Side-chain changes in a minibinder against a fungal membrane protein

Our target is an integral membrane protein from Sordariomycetes.

Target sequence: MSIQAIADASNFSFGAACILSALPFVGVPFPNKRAADYYAGKSRWMSELSGGWLSPAQAGVFGAALRVAVGTAVLLPGTREAALLANGAIVTYGTFAARRDGKPMLPQWGMLGAVAWCFVLGRLAR

Starting binder sequence: SKKRVKKKLSKIYEKYFFFTFESFLLVNVVVTVSFIADDDDADEDVVEELLELVIELKELLDDDDIDEDKVFEVLGKILKILIDYIKKQ

Modelled complex:
Amino acid sequence: MSIQAIADASNFSFGAACILSALPFVGVPFPNKRAADYYAGKSRWMSELSGGWLSPAQAGVFGAALRVAVGTAVLLPGTREAALLANGAIVTYGTFAARRDGKPMLPQWGMLGAVAWCFVLGRLAR
Amino acid sequence: SKKRVKKKLSKIYEKYFFFTFESFLLVNVVVTVSFIADDDDADEDVVEELLELVIELKELLDDDDIDEDKVFEVLGKILKILIDYIKKQ
Repeated sequence: MSIQAIADASNFSFGAACILSALPFVGVPFPNKRAADYYAGKSRWMSELSGGWLSPAQAGVFGAALRVAVGTAVLLPGTREAALLANGAIVTYGTFAARRDGKPMLPQWGMLGAVAWCFVLGRLAR
Repeated sequence: SKKRVKKKLSKIYEKYFFFTFESFLLVNVVVTVSFIADDDDADEDVVEELLELVIELKELLDDDDIDEDKVFEVLGKILKILIDYIKKQ
């Protein structure tokens, strides 16, 4: 079993999950209650992070678009590494903002951990 | 056996693929451990230890009141084993 196979599978799972996580923002809730509850509040929080410039609906659309763009870029080997770096930067800001605003931290650490794992595996597979 | 381990890991993967943010981490760990379990050269005792740790991680993440310190402790044990395995490749 090669490191490349592990890296490809991890990046595929991450990219697909990233795209699917856009669904609650466009009105398709996850069947998992914890996930549904978490995503129900996230559009409002993103609106607050914009200083109110974006309505919660507009922030939700932006968040969904970003997830689809990043997830698609991760699925494509040519853009994968850049997408992981970009997503890592976004989630790093989100981690600090979540700590400041008293939001759950585990989703932030989970995403950072997944991004780091996919990135490191990709570098080791070269 | 490694076949039994891979079957259990596959069931965990299917349950958590429909993602919360918490499950991003679990899915990546399960995928990695599944590939190690498929390695004929991997020590069966190591594969079983990884399975036990993954199950413990899943149970911690399923709790309504997630104990983050225990999650990081279990992750540290898993990552050490995974890193040691990858260094041998």

Every structure here is predicted, and every effect on binding is calculated from those models rather than measured.

The first variant changes the binder's T to I at position 32 and E to Y at position 68. Predicted binding is reduced. In the parent, our best design so far, T32 touches target I6 and hydrogen-bonds to target W117, a bond isoleucine's side chain cannot make. But the variant cannot be placed reliably on the target, so the cause stays open.

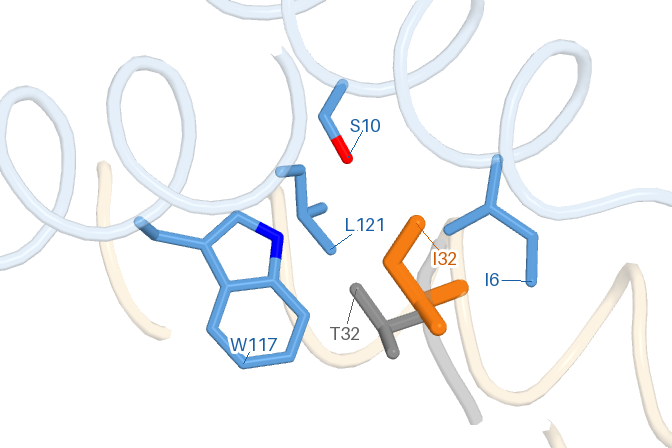
T to I at position 32 near target I6 and W117, with the old side chain gray, the new one orange and target residues blue. Only one of the repeated predictions is pictured each time, with dashes for its possible hydrogen bonds; the discussion ignores those that don't recur across predictions.

Next come F to I at position 21 and L to A at position 79. Predicted binding is essentially unchanged. Isoleucine keeps target Y38 and P107 but trades K42, R67 and M111 for A35 and Y39, while the short alanine no longer reaches target W117.

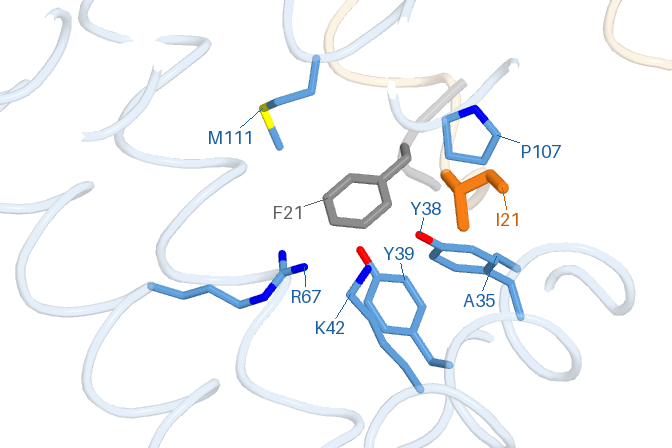
F to I at position 21, with target Y38, Y39 and P107.

Now take F to D at position 21, alone. The modelled interaction gets much stronger. The phenylalanine lay against target K42 and R67 without balancing their positive charges. Aspartate forms salt bridges with both and hydrogen-bonds to target Y38 and Y39, which probably explains the gain. This becomes the parent.

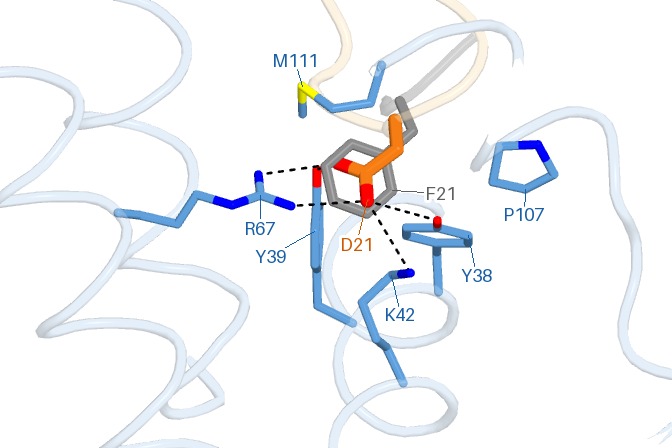
F to D at position 21, with target Y38, Y39, K42 and R67.

Changing D to V at position 21 scores far below the new parent. Valine still touches the two target tyrosines, but a hydrocarbon side chain supplies neither the hydrogen bonds nor the salt bridges.

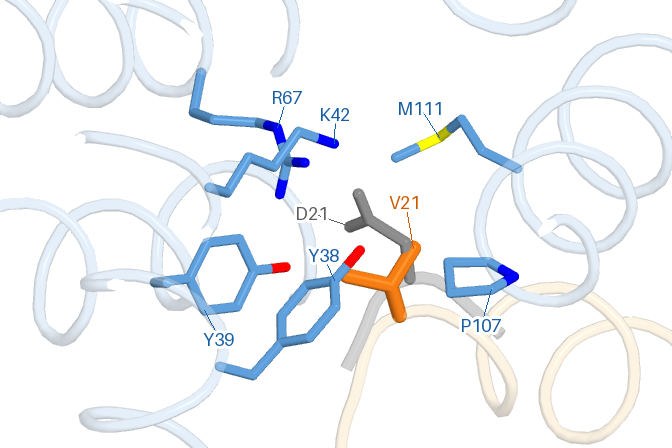
D to V at position 21, with target Y38, Y39, K42 and R67.

Together, F to I at position 24 and N to Y at position 28 are disfavored by the calculation. Binder F24 covered target F14, A17, C18 and M111, whereas isoleucine reaches only A114. The tyrosine gains contacts, including target F14 and W117, so added contact at one position does not guarantee a better whole.

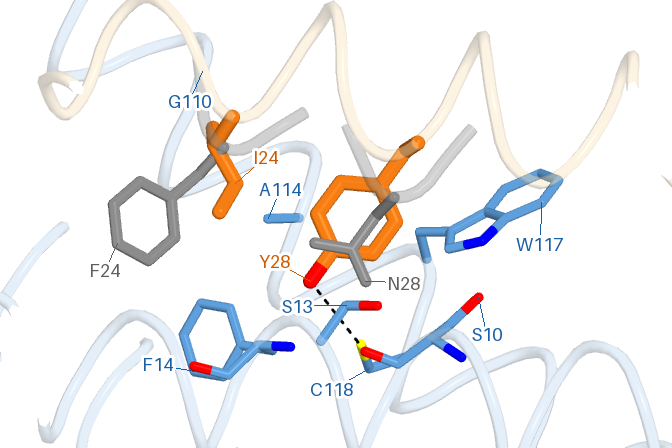
F to I at position 24 and N to Y at position 28, with target F14, A114 and W117.

With F to L at position 17 and D to Y at position 21, the modelled interaction gets weaker. Leucine preserves the contact with target L20. Tyrosine rests against target Y38 and K42 without the aspartate's salt bridges, the likelier source of the loss.

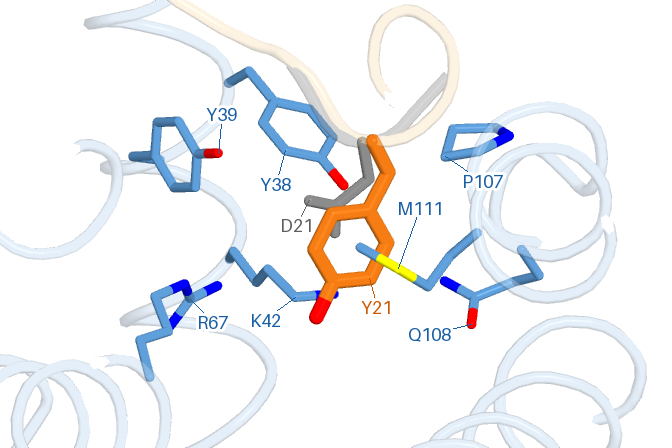
D to Y at position 21, with target Y38, K42 and R67.

Pairing F to I at position 17 with I to M at position 66 leaves predicted binding about the same. Isoleucine lets go of target L20, apparently at little cost, and methionine maintains the binder loop's contact with target L106.

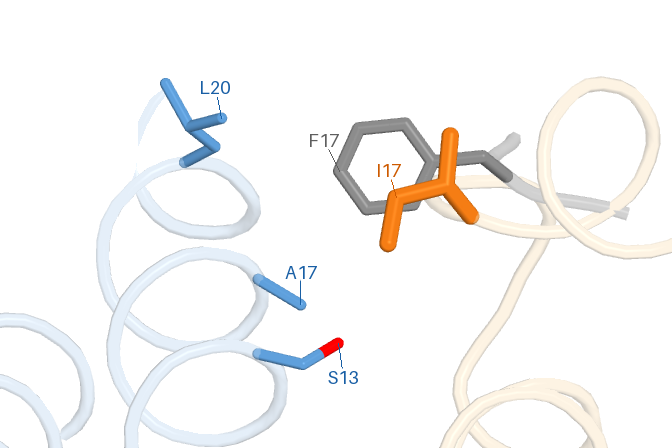
F to I at position 17, with target S13, A17 and L20.

Next we have V to I at position 29 and L to V at position 75. Predicted binding is improved, and both are carried forward. Neither new side chain holds a steady target contact, although V29 had touched target W117. Elsewhere, binder Y13 regains a hydrogen bond to target S13, and binder F17 picks up target A16 and A17. The effect may be indirect, through how the binder's helices settle.

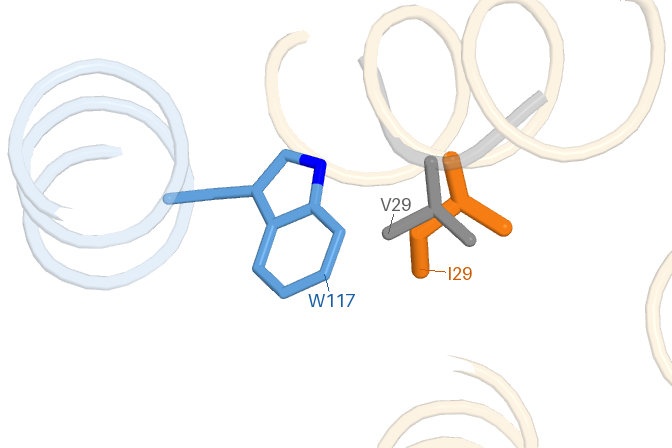
V to I at position 29, with target W117.

The variant with D to S at position 21 and V to T at position 27 scores below the parent. Serine hydrogen-bonds to target Y38 but, being short and neutral, forms no salt bridges. Position 27 only grazes target S13 either way, so the lost charge is the likelier cause.

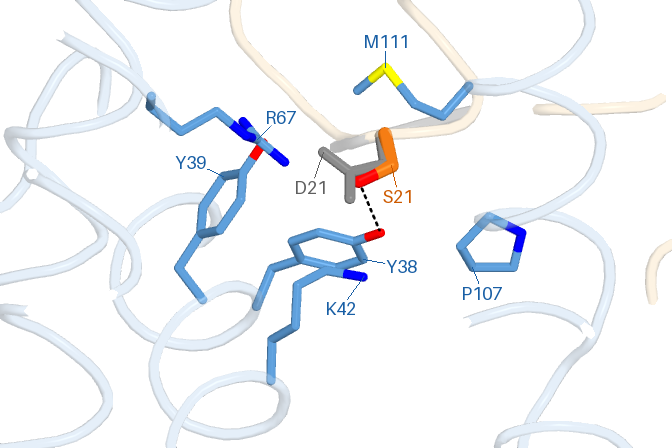
D to S at position 21, with target Y38, K42 and R67.

What about D to N at position 21 with F to L at position 35? Predicted binding is reduced. Asparagine has nearly aspartate's shape and hydrogen-bonds to target Y38 and R67, but lacks the charge. Leucine keeps target M1 and I6 while losing A5 and A9. Either change could contribute.

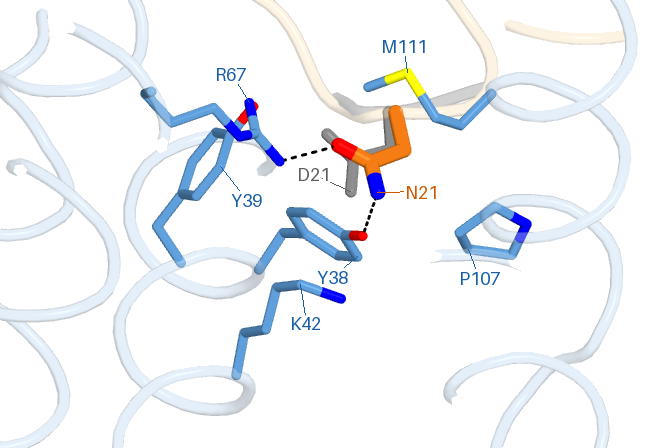
D to N at position 21, with target Y38, K42 and R67.

Changing only F to Y at position 19 makes no real difference to predicted binding. In this binder loop either ring lies against target R34, and the added hydroxyl finds no new partner.

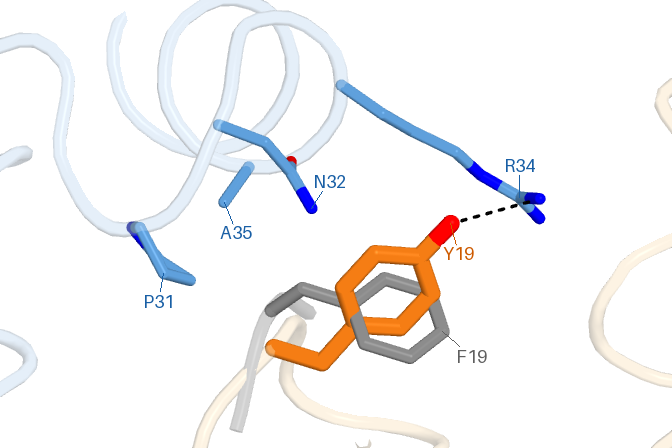
F to Y at position 19, with target N32 and R34.

Now combine F to Y at position 19 with D to Y at position 21. The modelled interaction gets much weaker. Binder Y19 shifts from target R34 to N32, while binder Y21 hydrogen-bonds to target R67 but cannot replace the salt bridges. Since the first change was harmless alone, the evidence points to position 21.

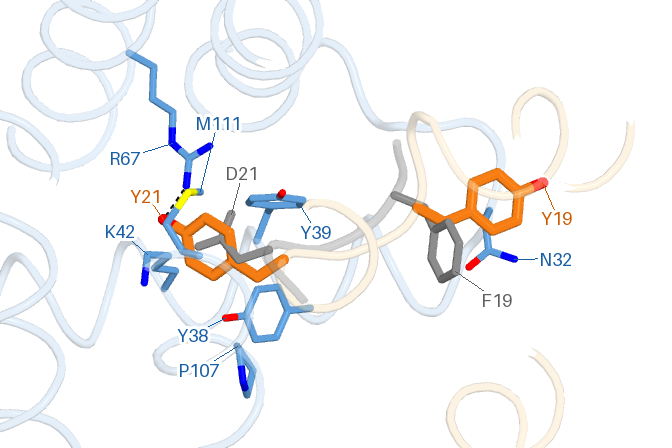
D to Y at position 21 and F to Y at position 19, with target N32, K42 and R67.

With F to D at position 19 and L to V at position 25, the variant scores level with the parent. Aspartate gains a salt bridge to target R34, while valine keeps target G110 but loses G113. The effects may cancel, or both may be small.

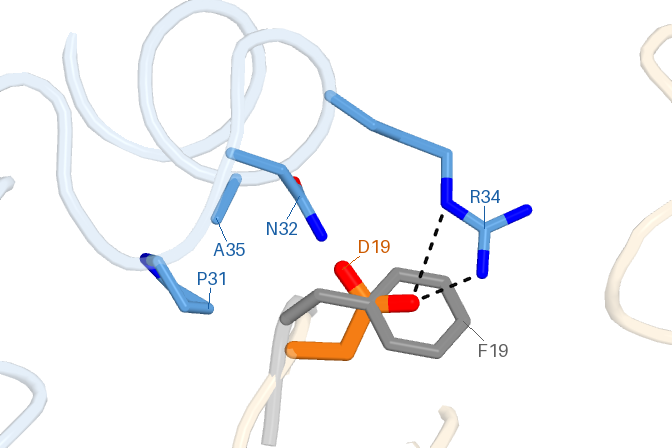
F to D at position 19, with target N32 and R34.

On its own, L to F at position 25 leaves predicted binding unchanged. Leucine already covers target G110 and G113, where the absence of side chains leaves room. The ring extends to target A114 and W117 without evident benefit, and the parent stays.

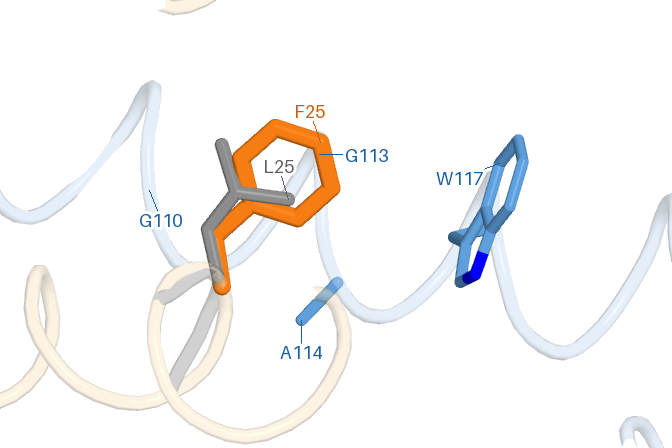
L to F at position 25, with target G110, G113, A114 and W117.

Then T to P at position 20 comes together with L to F at position 25. The calculation favors this pair, and it becomes the parent. Threonine touched target Y38; proline also meets R34 and A35, and binder E22 gains a salt bridge to target R34. The ring again reaches target W117. Since phenylalanine alone was neutral, proline seems to matter, perhaps by stiffening the loop just before binder D21, though the two changes may cooperate.

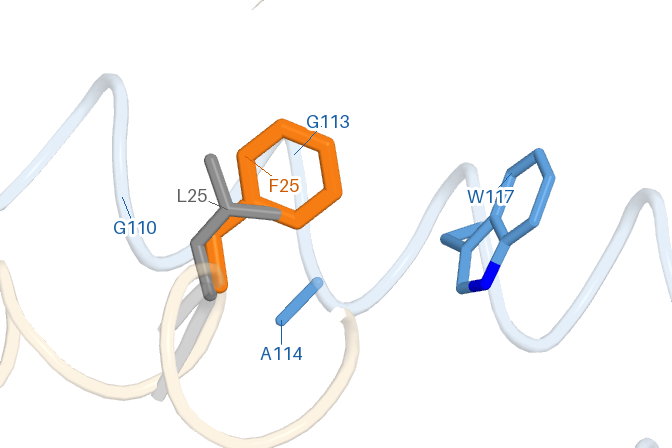
L to F at position 25, beside target G110, G113 and W117.

Next are N to L at position 28 and D to Q at position 63. This variant scores above the parent, and both changes stay. Asparagine only skimmed target S10, F14, A114 and W117, whereas leucine settles against them, a plausible match for a largely nonpolar patch. Glutamine merely brushes target R34, but the backbone of binder D62 gains a hydrogen bond there, so we cannot assign the credit.

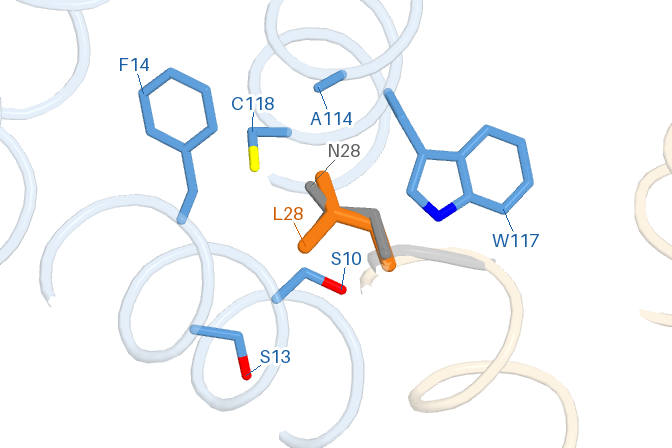
N to L at position 28, with target S10, F14, A114 and W117.

Combining F to Y at position 19 with F to L at position 35 weakens the modelled interaction. Position 19 moves from target N32 to R34, leucine again loses target A5 and A9, and binder T32 loses its hydrogen bond to target W117. The tyrosine was neutral in an earlier parent, which casts suspicion on the smaller side chain at 35.

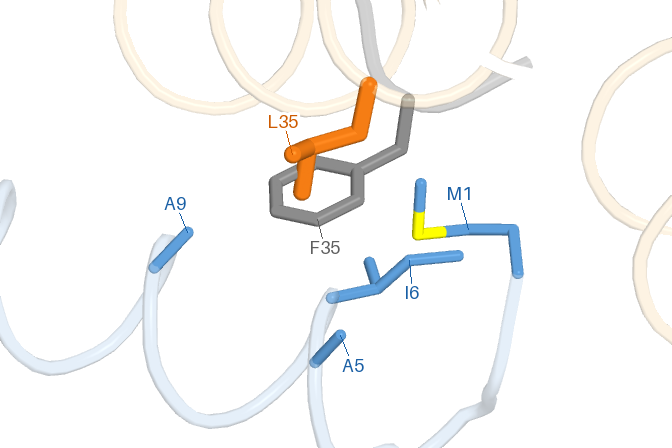
F to L at position 35, with target M1, A5, I6 and A9.

After changing K to L at position 87, predicted binding is about the same. Neither side chain, on the binder's fourth helix, makes lasting contact with the target, and the change is not kept.

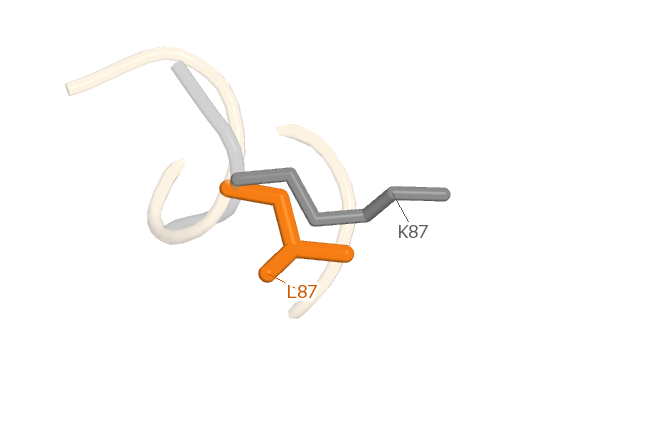
K to L at position 87, with no target residue near enough to draw.

The best design overall therefore carries P20, D21, F25, L28, I29, Q63 and V75, and its predicted binding is greatly improved over the start.

Final binder sequence: SKKRVKKKLSKIYEKYFFFPDESFFLVLIVVTVSFIADDDDADEDVVEELLELVIELKELLDQDDIDEDKVFEVVGKILKILIDYIKKQ

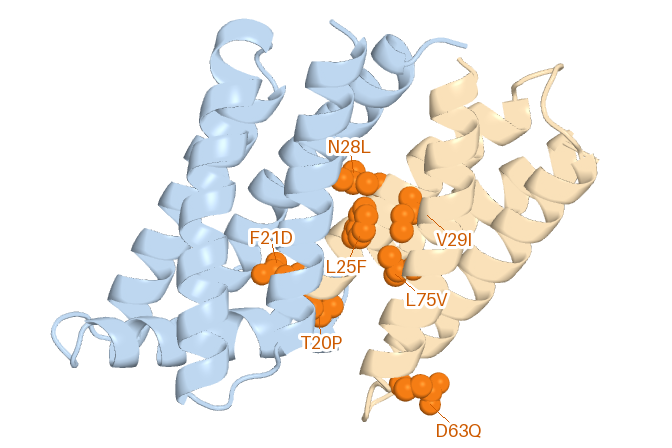
The final complex, with the target pale blue, the binder pale orange and side chains that differ from the start as orange spheres.

So what does this target want? Above all, the predictions favor aspartate at binder position 21, pairing with target K42 and R67 and hydrogen-bonding to Y38 and Y39. They favor proline just before it, at least alongside F25. Along the binder's second helix they favor substantial nonpolar side chains: F24 and L28 around target F14, and F35 against target M1, A5, I6 and A9. Between them, binder T32 offers a hydroxyl to target W117. These helix preferences rest on paired changes and are less certain.

Binder positions 19 and 87 appear tolerant. The predictions argue against shrinking the rings at 24 and 35, and most clearly against giving up the negative charge at 21, even for a side chain that can still form hydrogen bonds.